A binder for this site has to cover exposed leucine, valine and methionine side chains while also accommodating the serines and charged residues around them. Burying nonpolar surface is generally favorable, but a polar group stripped of water needs a new partner. The target is an anti-sigma factor antagonist from a Bacillota bacterium, and the starting design is a 79-residue minibinder that meets it with two helices.

Target sequence: MDIAIRRKRNALIVSLDGELDLATAAEVKERVDAALAANAKVNHLIWDLEKVGFIDSSGLAVLLGRYKEIQARSGKVIALRALEPVRRVLTMAGMERIMQFADTEEQALAQIGGKR

Starting binder: SDERERRAREARERRENLRLVRRLKRSYRPKKRFLIRQREEADDGERAEIEEEIDNIDELLDTLDEQEEQIEREEAAAQ

Here is the predicted structure of the unmutated complex.
Amino acid sequence: MDIAIRRKRNALIVSLDGELDLATAAEVKERVDAALAANAKVNHLIWDLEKVGFIDSSGLAVLLGRYKEIQARSGKVIALRALEPVRRVLTMAGMERIMQFADTEEQALAQIGGKR
Amino acid sequence: SDERERRAREARERRENLRLVRRLKRSYRPKKRFLIRQREEADDGERAEIEEEIDNIDELLDTLDEQEEQIEREEAAAQ
Repeated sequence: MDIAIRRKRNALIVSLDGELDLATAAEVKERVDAALAANAKVNHLIWDLEKVGFIDSSGLAVLLGRYKEIQARSGKVIALRALEPVRRVLTMAGMERIMQFADTEEQALAQIGGKR
Repeated sequence: SDERERRAREARERRENLRLVRRLKRSYRPKKRFLIRQREEADDGERAEIEEEIDNIDELLDTLDEQEEQIEREEAAAQ
């Protein structure tokens, strides 16, 4: 699993390349938790999922846990470029209740709202 | 007819979604069992993280239960 993390304004953009599953969930959780702890001014989280071909129940738990941290910061979570079959797994797990979906980074940043 | 094709497509999608929801629910049982065992051996810091993971699994299971019930209601209404 390749993990790239960058910050744009008050959003953390996490790009994942590989499968988000039992074997990789702990590293993703640790890397994102460390980045959020180091950036107290970040409110929002964007998961760039374009290169994620598979998410299982362990991966879903990681997504939910990070949502709880962002919710505590009064921020939003965006799933960017979630393709099938990942999009369907997220939908059936009810993730539409806690995150928005975007097809481009520009859309994701617009949904976060940095306006006013 | 177009109506019959639409109804058949919708029925297939409901059944596929129901299978996915049930598969996800079944995958969480052994993961939760494993985490509960790990919690028994964990120190205080590790314990808090494991409890968070268990709580997240329980919330996901609750959501999956709701999705399953909704799909079953939709299937019954379509019959």

All structures and binding outcomes here come from computation, not measurement. Each variant is built on the running best, initially the starting design, and mutations are always in the binder.

The first variant puts histidine in place of Asn56, which rests against target Leu64 and hydrogen-bonds to target Lys68. Carrying this mutation, the design is predicted to be a weaker binder than the running best. No reliable bound structure emerges, so we can only guess that the larger ring cannot reproduce the amide's fit.

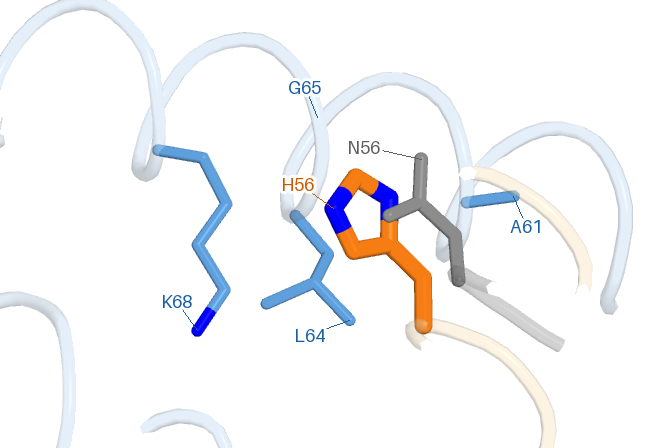
Histidine (orange) in place of Asn56 (gray), with target Ala61, Leu64, Gly65 and Lys68 (blue). In every panel, a dashed line is a polar contact in that particular model; the text counts only contacts that most of the models share.

Next comes histidine in place of Glu49, which only grazes target Lys29. With this mutation, the predicted affinity falls. The binder's placement is again uncertain, though losing a negative charge near a lysine could contribute.

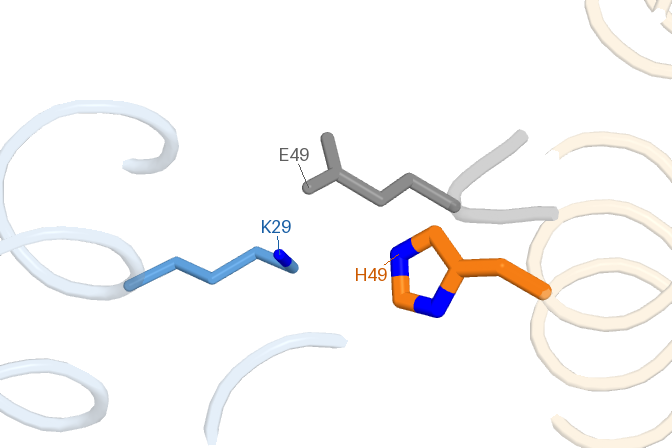
Histidine in place of Glu49, with target Lys29.

Now consider arginine in place of Gln67, which hydrogen-bonds to the backbone of target Thr91 and lies against target Met92. Put simply, this mutation is expected to make the binder stick much more tightly. Arginine keeps both contacts and adds a salt bridge to target Glu96, which probably outweighs the nearby positive charge of target Arg97. Binder Leu24 also gains contact with target Ser57. This variant becomes the running best.

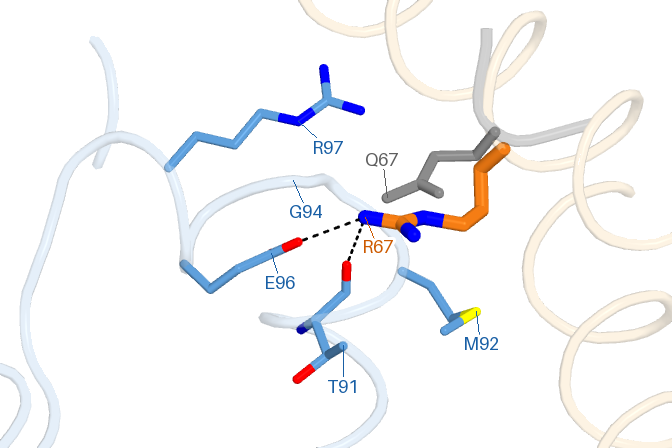
Arginine in place of Gln67, with target Thr91, Met92, Glu96 and Arg97.

Serine in place of binder Leu64 alters a residue that just brushes target Met92 and Ala93. The binder bearing it is predicted to stick worse than the running best. Serine brushes the same pair, but contacts shift elsewhere: binder Leu24 leaves target Ser57 and Leu60 for Met92 and Ala93, and binder Glu16 loses its salt bridge to target Arg88. The leucine may help hold the helices in position.

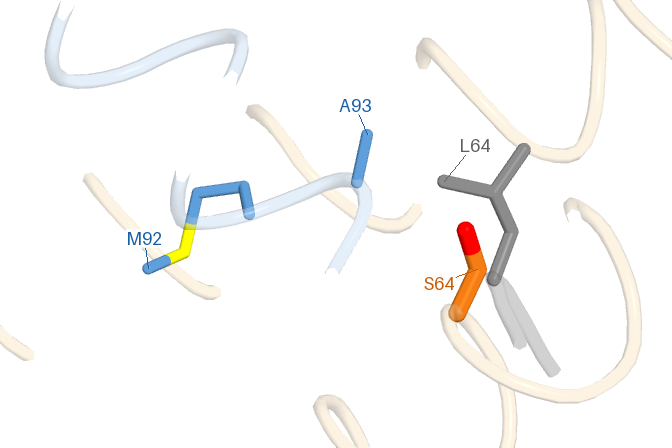
Serine in place of binder Leu64, with target Met92 and Ala93.

Another variant has leucine in place of Tyr28, which sits against target Ser57 and hydrogen-bonds to its backbone. In silico, its affinity improves over the running best. Leucine keeps the packing without the hydrogen bond, suggesting that a smaller nonpolar side chain fits better here. Leu28 joins Arg67 in the running best.

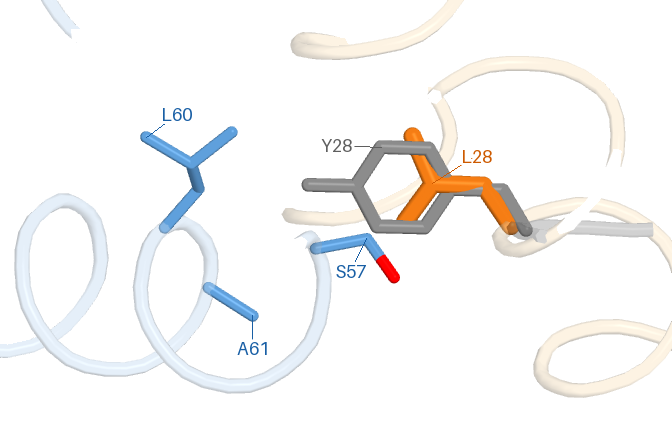
Leucine in place of Tyr28, with target Ser57, Leu60 and Ala61.

At the same position, methionine in place of Leu28 changes the side chain lying against target Ser57. Carrying it, the design is predicted to bind about as well as the running best. Methionine makes the same contact, so either nonpolar chain seems to serve. Leucine stays.

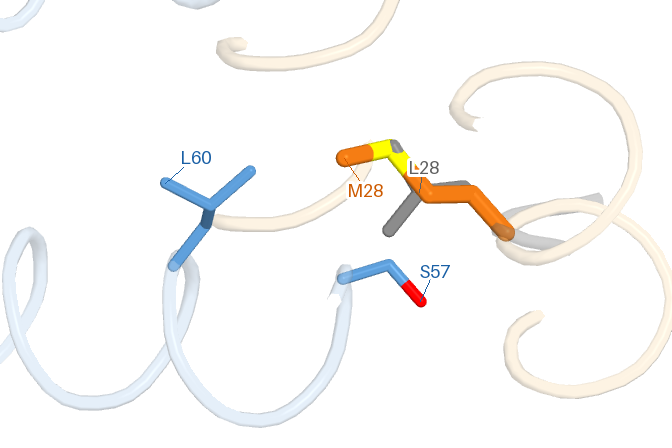
Methionine in place of Leu28, with target Ser57 and Leu60.

Two mutations now arrive together: arginine in place of Leu24, which contacts target Ser57 and Leu60, and phenylalanine in place of Arg67, which engages target Thr91, Met92 and Glu96. With this pair, the computed affinity falls steeply. There is no dependable bound structure. One mutation brings charge to a nonpolar contact and the other removes a salt-bridging group, but their effects cannot be separated.

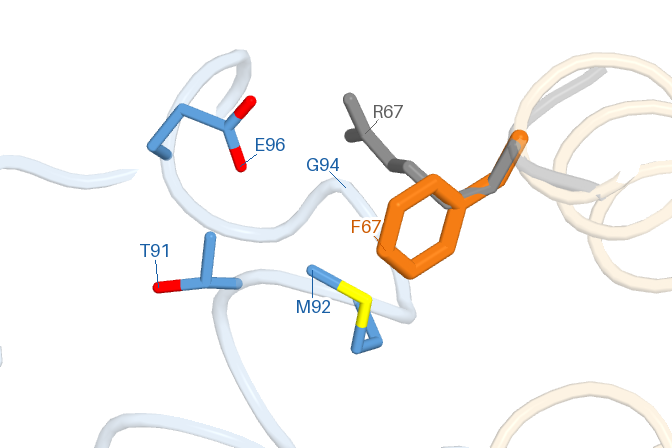
Phenylalanine in place of Arg67, overlaid on the earlier design's pose, with target Thr91, Met92, Gly94 and Glu96.

Histidine in place of Leu28 revisits the contact with target Ser57. Put simply, it makes the modelled binder stick far less tightly. Histidine still lies against Ser57, and binder Leu24 gains target Val89, so the contacts do not explain the drop. Taken with tyrosine, leucine and methionine, it suggests that this position prefers an aliphatic chain to a ring bearing polar atoms.

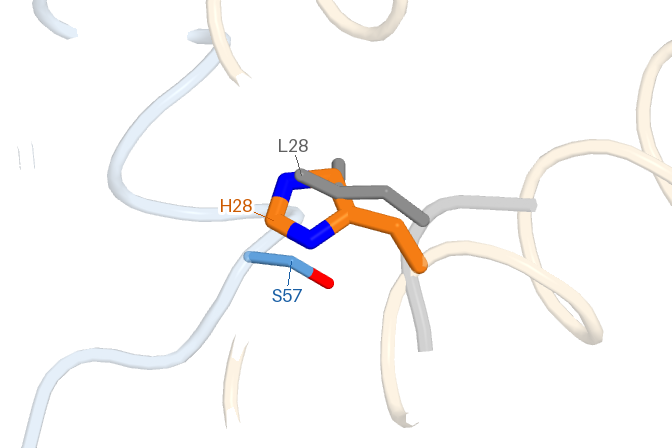
Histidine in place of Leu28, with target Ser57.

Next is tyrosine in place of Glu49, which in the current running best forms a salt bridge with target Lys29. The binder bearing it is expected to stick worse than the running best. Tyrosine finds no lasting contact with the target. Since histidine also fares worse here, the negative charge probably matters.

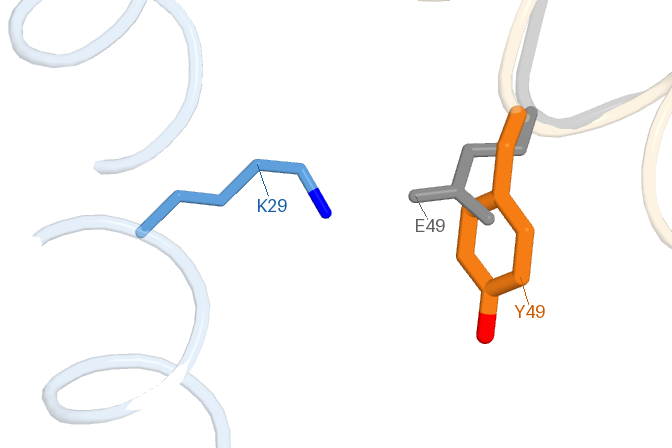
Tyrosine in place of Glu49, with target Lys29.

The following variant combines isoleucine in place of Glu59 with serine in place of Thr63. The glutamate touches target Leu64 and pairs with target Lys68, while the threonine rests on target Ala93. In silico, the affinity improves over the running best. Isoleucine keeps the Leu64 contact, and serine hydrogen-bonds to the Ala93 backbone. Binder Asp55 takes over the salt bridge to Lys68, and binder Leu64 settles against Ala93. Better nonpolar cover and the new hydrogen bond could each help, so neither mutation earns sole credit. Both enter the running best.

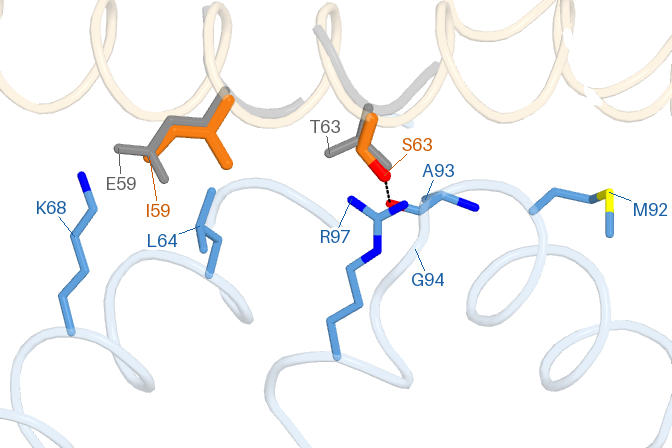
Isoleucine in place of Glu59 and serine in place of Thr63, with target Leu64, Lys68, Ala93 and Arg97.

Alanine in place of Arg9 changes a residue with no persistent target contact. Carrying it, the design is predicted to bind much like the running best. Alanine makes no lasting contact either, which likely explains the indifference. Arg9 stays.

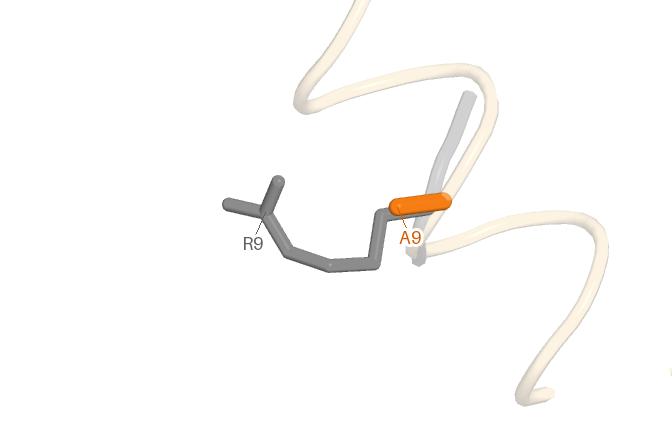
Alanine in place of Arg9, with no target residue near enough to draw.

Histidine in place of Glu41 also alters a residue that has no stable partner on the target. With it, the computed affinity stays about where it was. Histidine likewise remains clear of the interface, and Glu41 is kept.

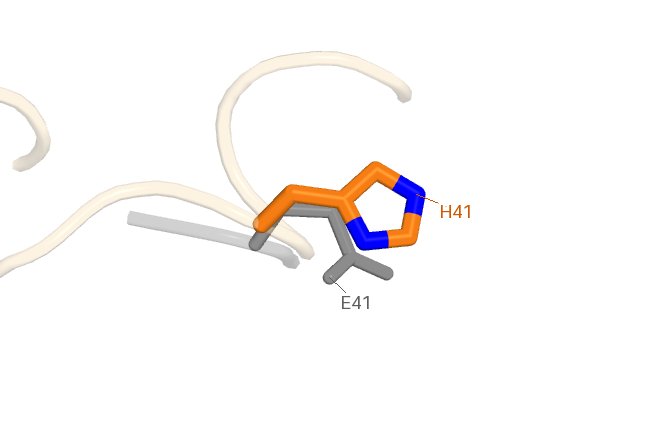
Histidine in place of Glu41, with no target residue near enough to draw.

Now take glutamate in place of Leu24, which nestles against target Ser57 and Leu60. Put simply, the binder is predicted to stick far less tightly. Glutamate hydrogen-bonds to the Ser57 backbone but loses the packing. One hydrogen bond probably cannot repay the cost of putting a charge beside a nonpolar surface.

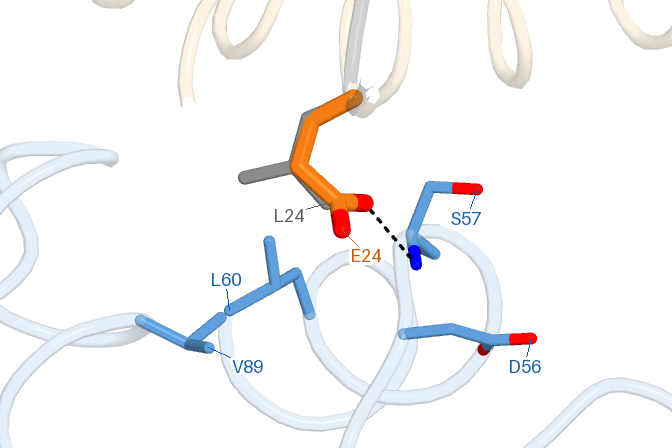
Glutamate in place of Leu24, with target Asp56, Ser57, Leu60 and Val89.

Leucine in place of Glu13 changes a residue that skims target Arg88. The binder bearing it is expected to stick about as well as the running best. Leucine's contact is equally faint, so the negative charge seems to add little. Glu13 remains.

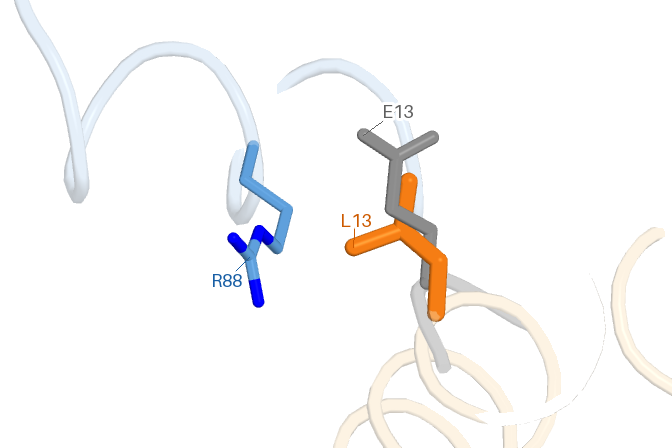
Leucine in place of Glu13, with target Arg88.

Lysine in place of Glu13, near target Arg88, is then paired with tyrosine in place of Ser27, which hydrogen-bonds to target Ser57. In silico, the affinity declines sharply relative to the running best. Lysine makes no sustained contact, and tyrosine only grazes Ser57. Tyrosine's bulk or repulsion between lysine and Arg88 could be responsible, and this variant cannot distinguish them.

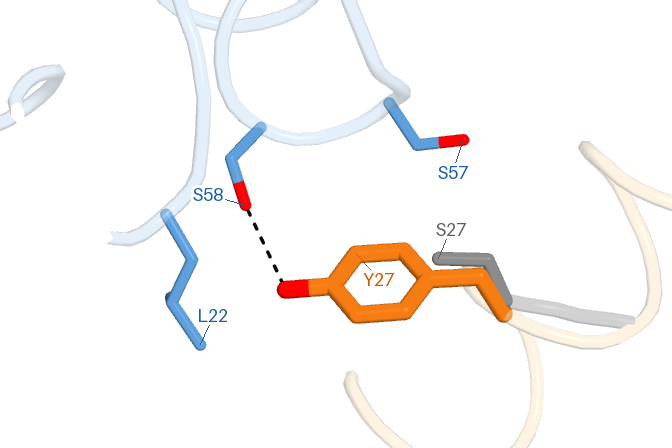
Tyrosine in place of Ser27, with target Leu22, Ser57 and Ser58.

Glycine in place of Ser27, the partner of target Ser57, comes with methionine in place of Lys31, which lightly touches target Ser58. Carrying both, the design is predicted to bind about as well as the running best. Glycine hardly reaches Ser57, methionine lies against both serines, and binder Leu24 trades its Ser57 packing for a backbone hydrogen bond and contact with target Val89. Gains and losses may cancel, and neither mutation is kept.

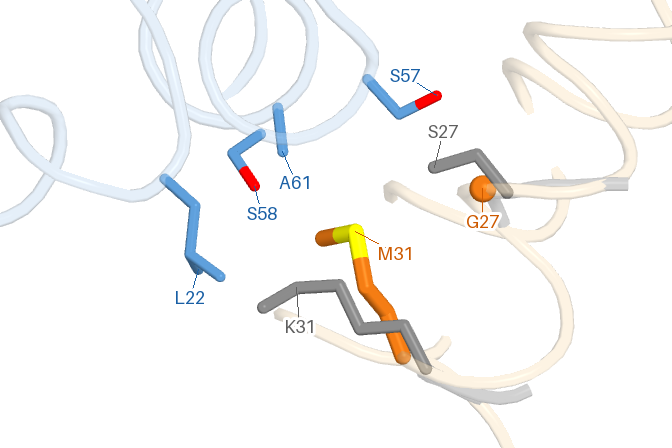
Glycine in place of Ser27 and methionine in place of Lys31, with target Leu22, Ser57, Ser58 and Ala61.

The best design overall carries Leu28, Ile59, Ser63 and Arg67. It is predicted to bind far better than the starting design, with a confidently modelled interface.

Final binder: SDERERRAREARERRENLRLVRRLKRSLRPKKRFLIRQREEADDGERAEIEEEIDNIDILLDSLDEREEQIEREEAAAQ

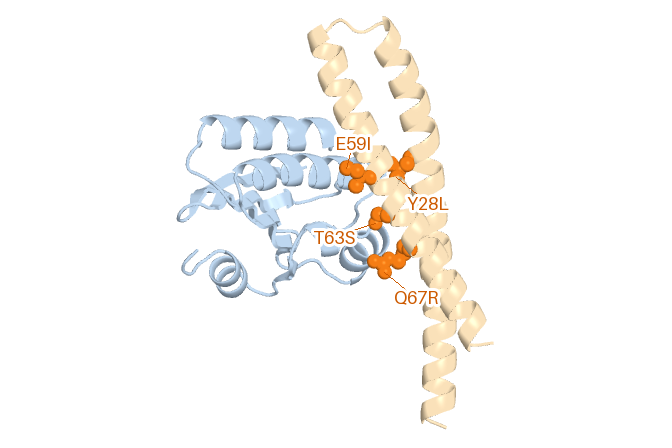
The final complex, with the target pale blue, the binder pale orange and the mutated side chains as orange spheres.

For this target, the predictions favor a nonpolar center. Binder Leu20, Val21, Leu24, Ile59, Leu60 and Leu64 cover a surface formed by target Leu60, Ala61, Leu64, Val89, Met92 and Ala93, although several of these binder positions are untested. Binder position 28 does best with leucine or methionine against target Ser57.

Around that center, they favor matched polar partners: binder Arg67 for target Glu96 and the Thr91 backbone, binder Glu49 for target Lys29, and binder Asn56 for target Lys68. Binder Asp55 and Glu66 add salt bridges, and binder Ser27 and Ser63 add hydrogen bonds, but their individual worth is unresolved.

Within the binder, the predictions argue against charge at 24, polar rings at 28 or 49, histidine at 56, serine at 64, and Lys13 combined with Tyr27. Positions 9 and 41 appear to tolerate change.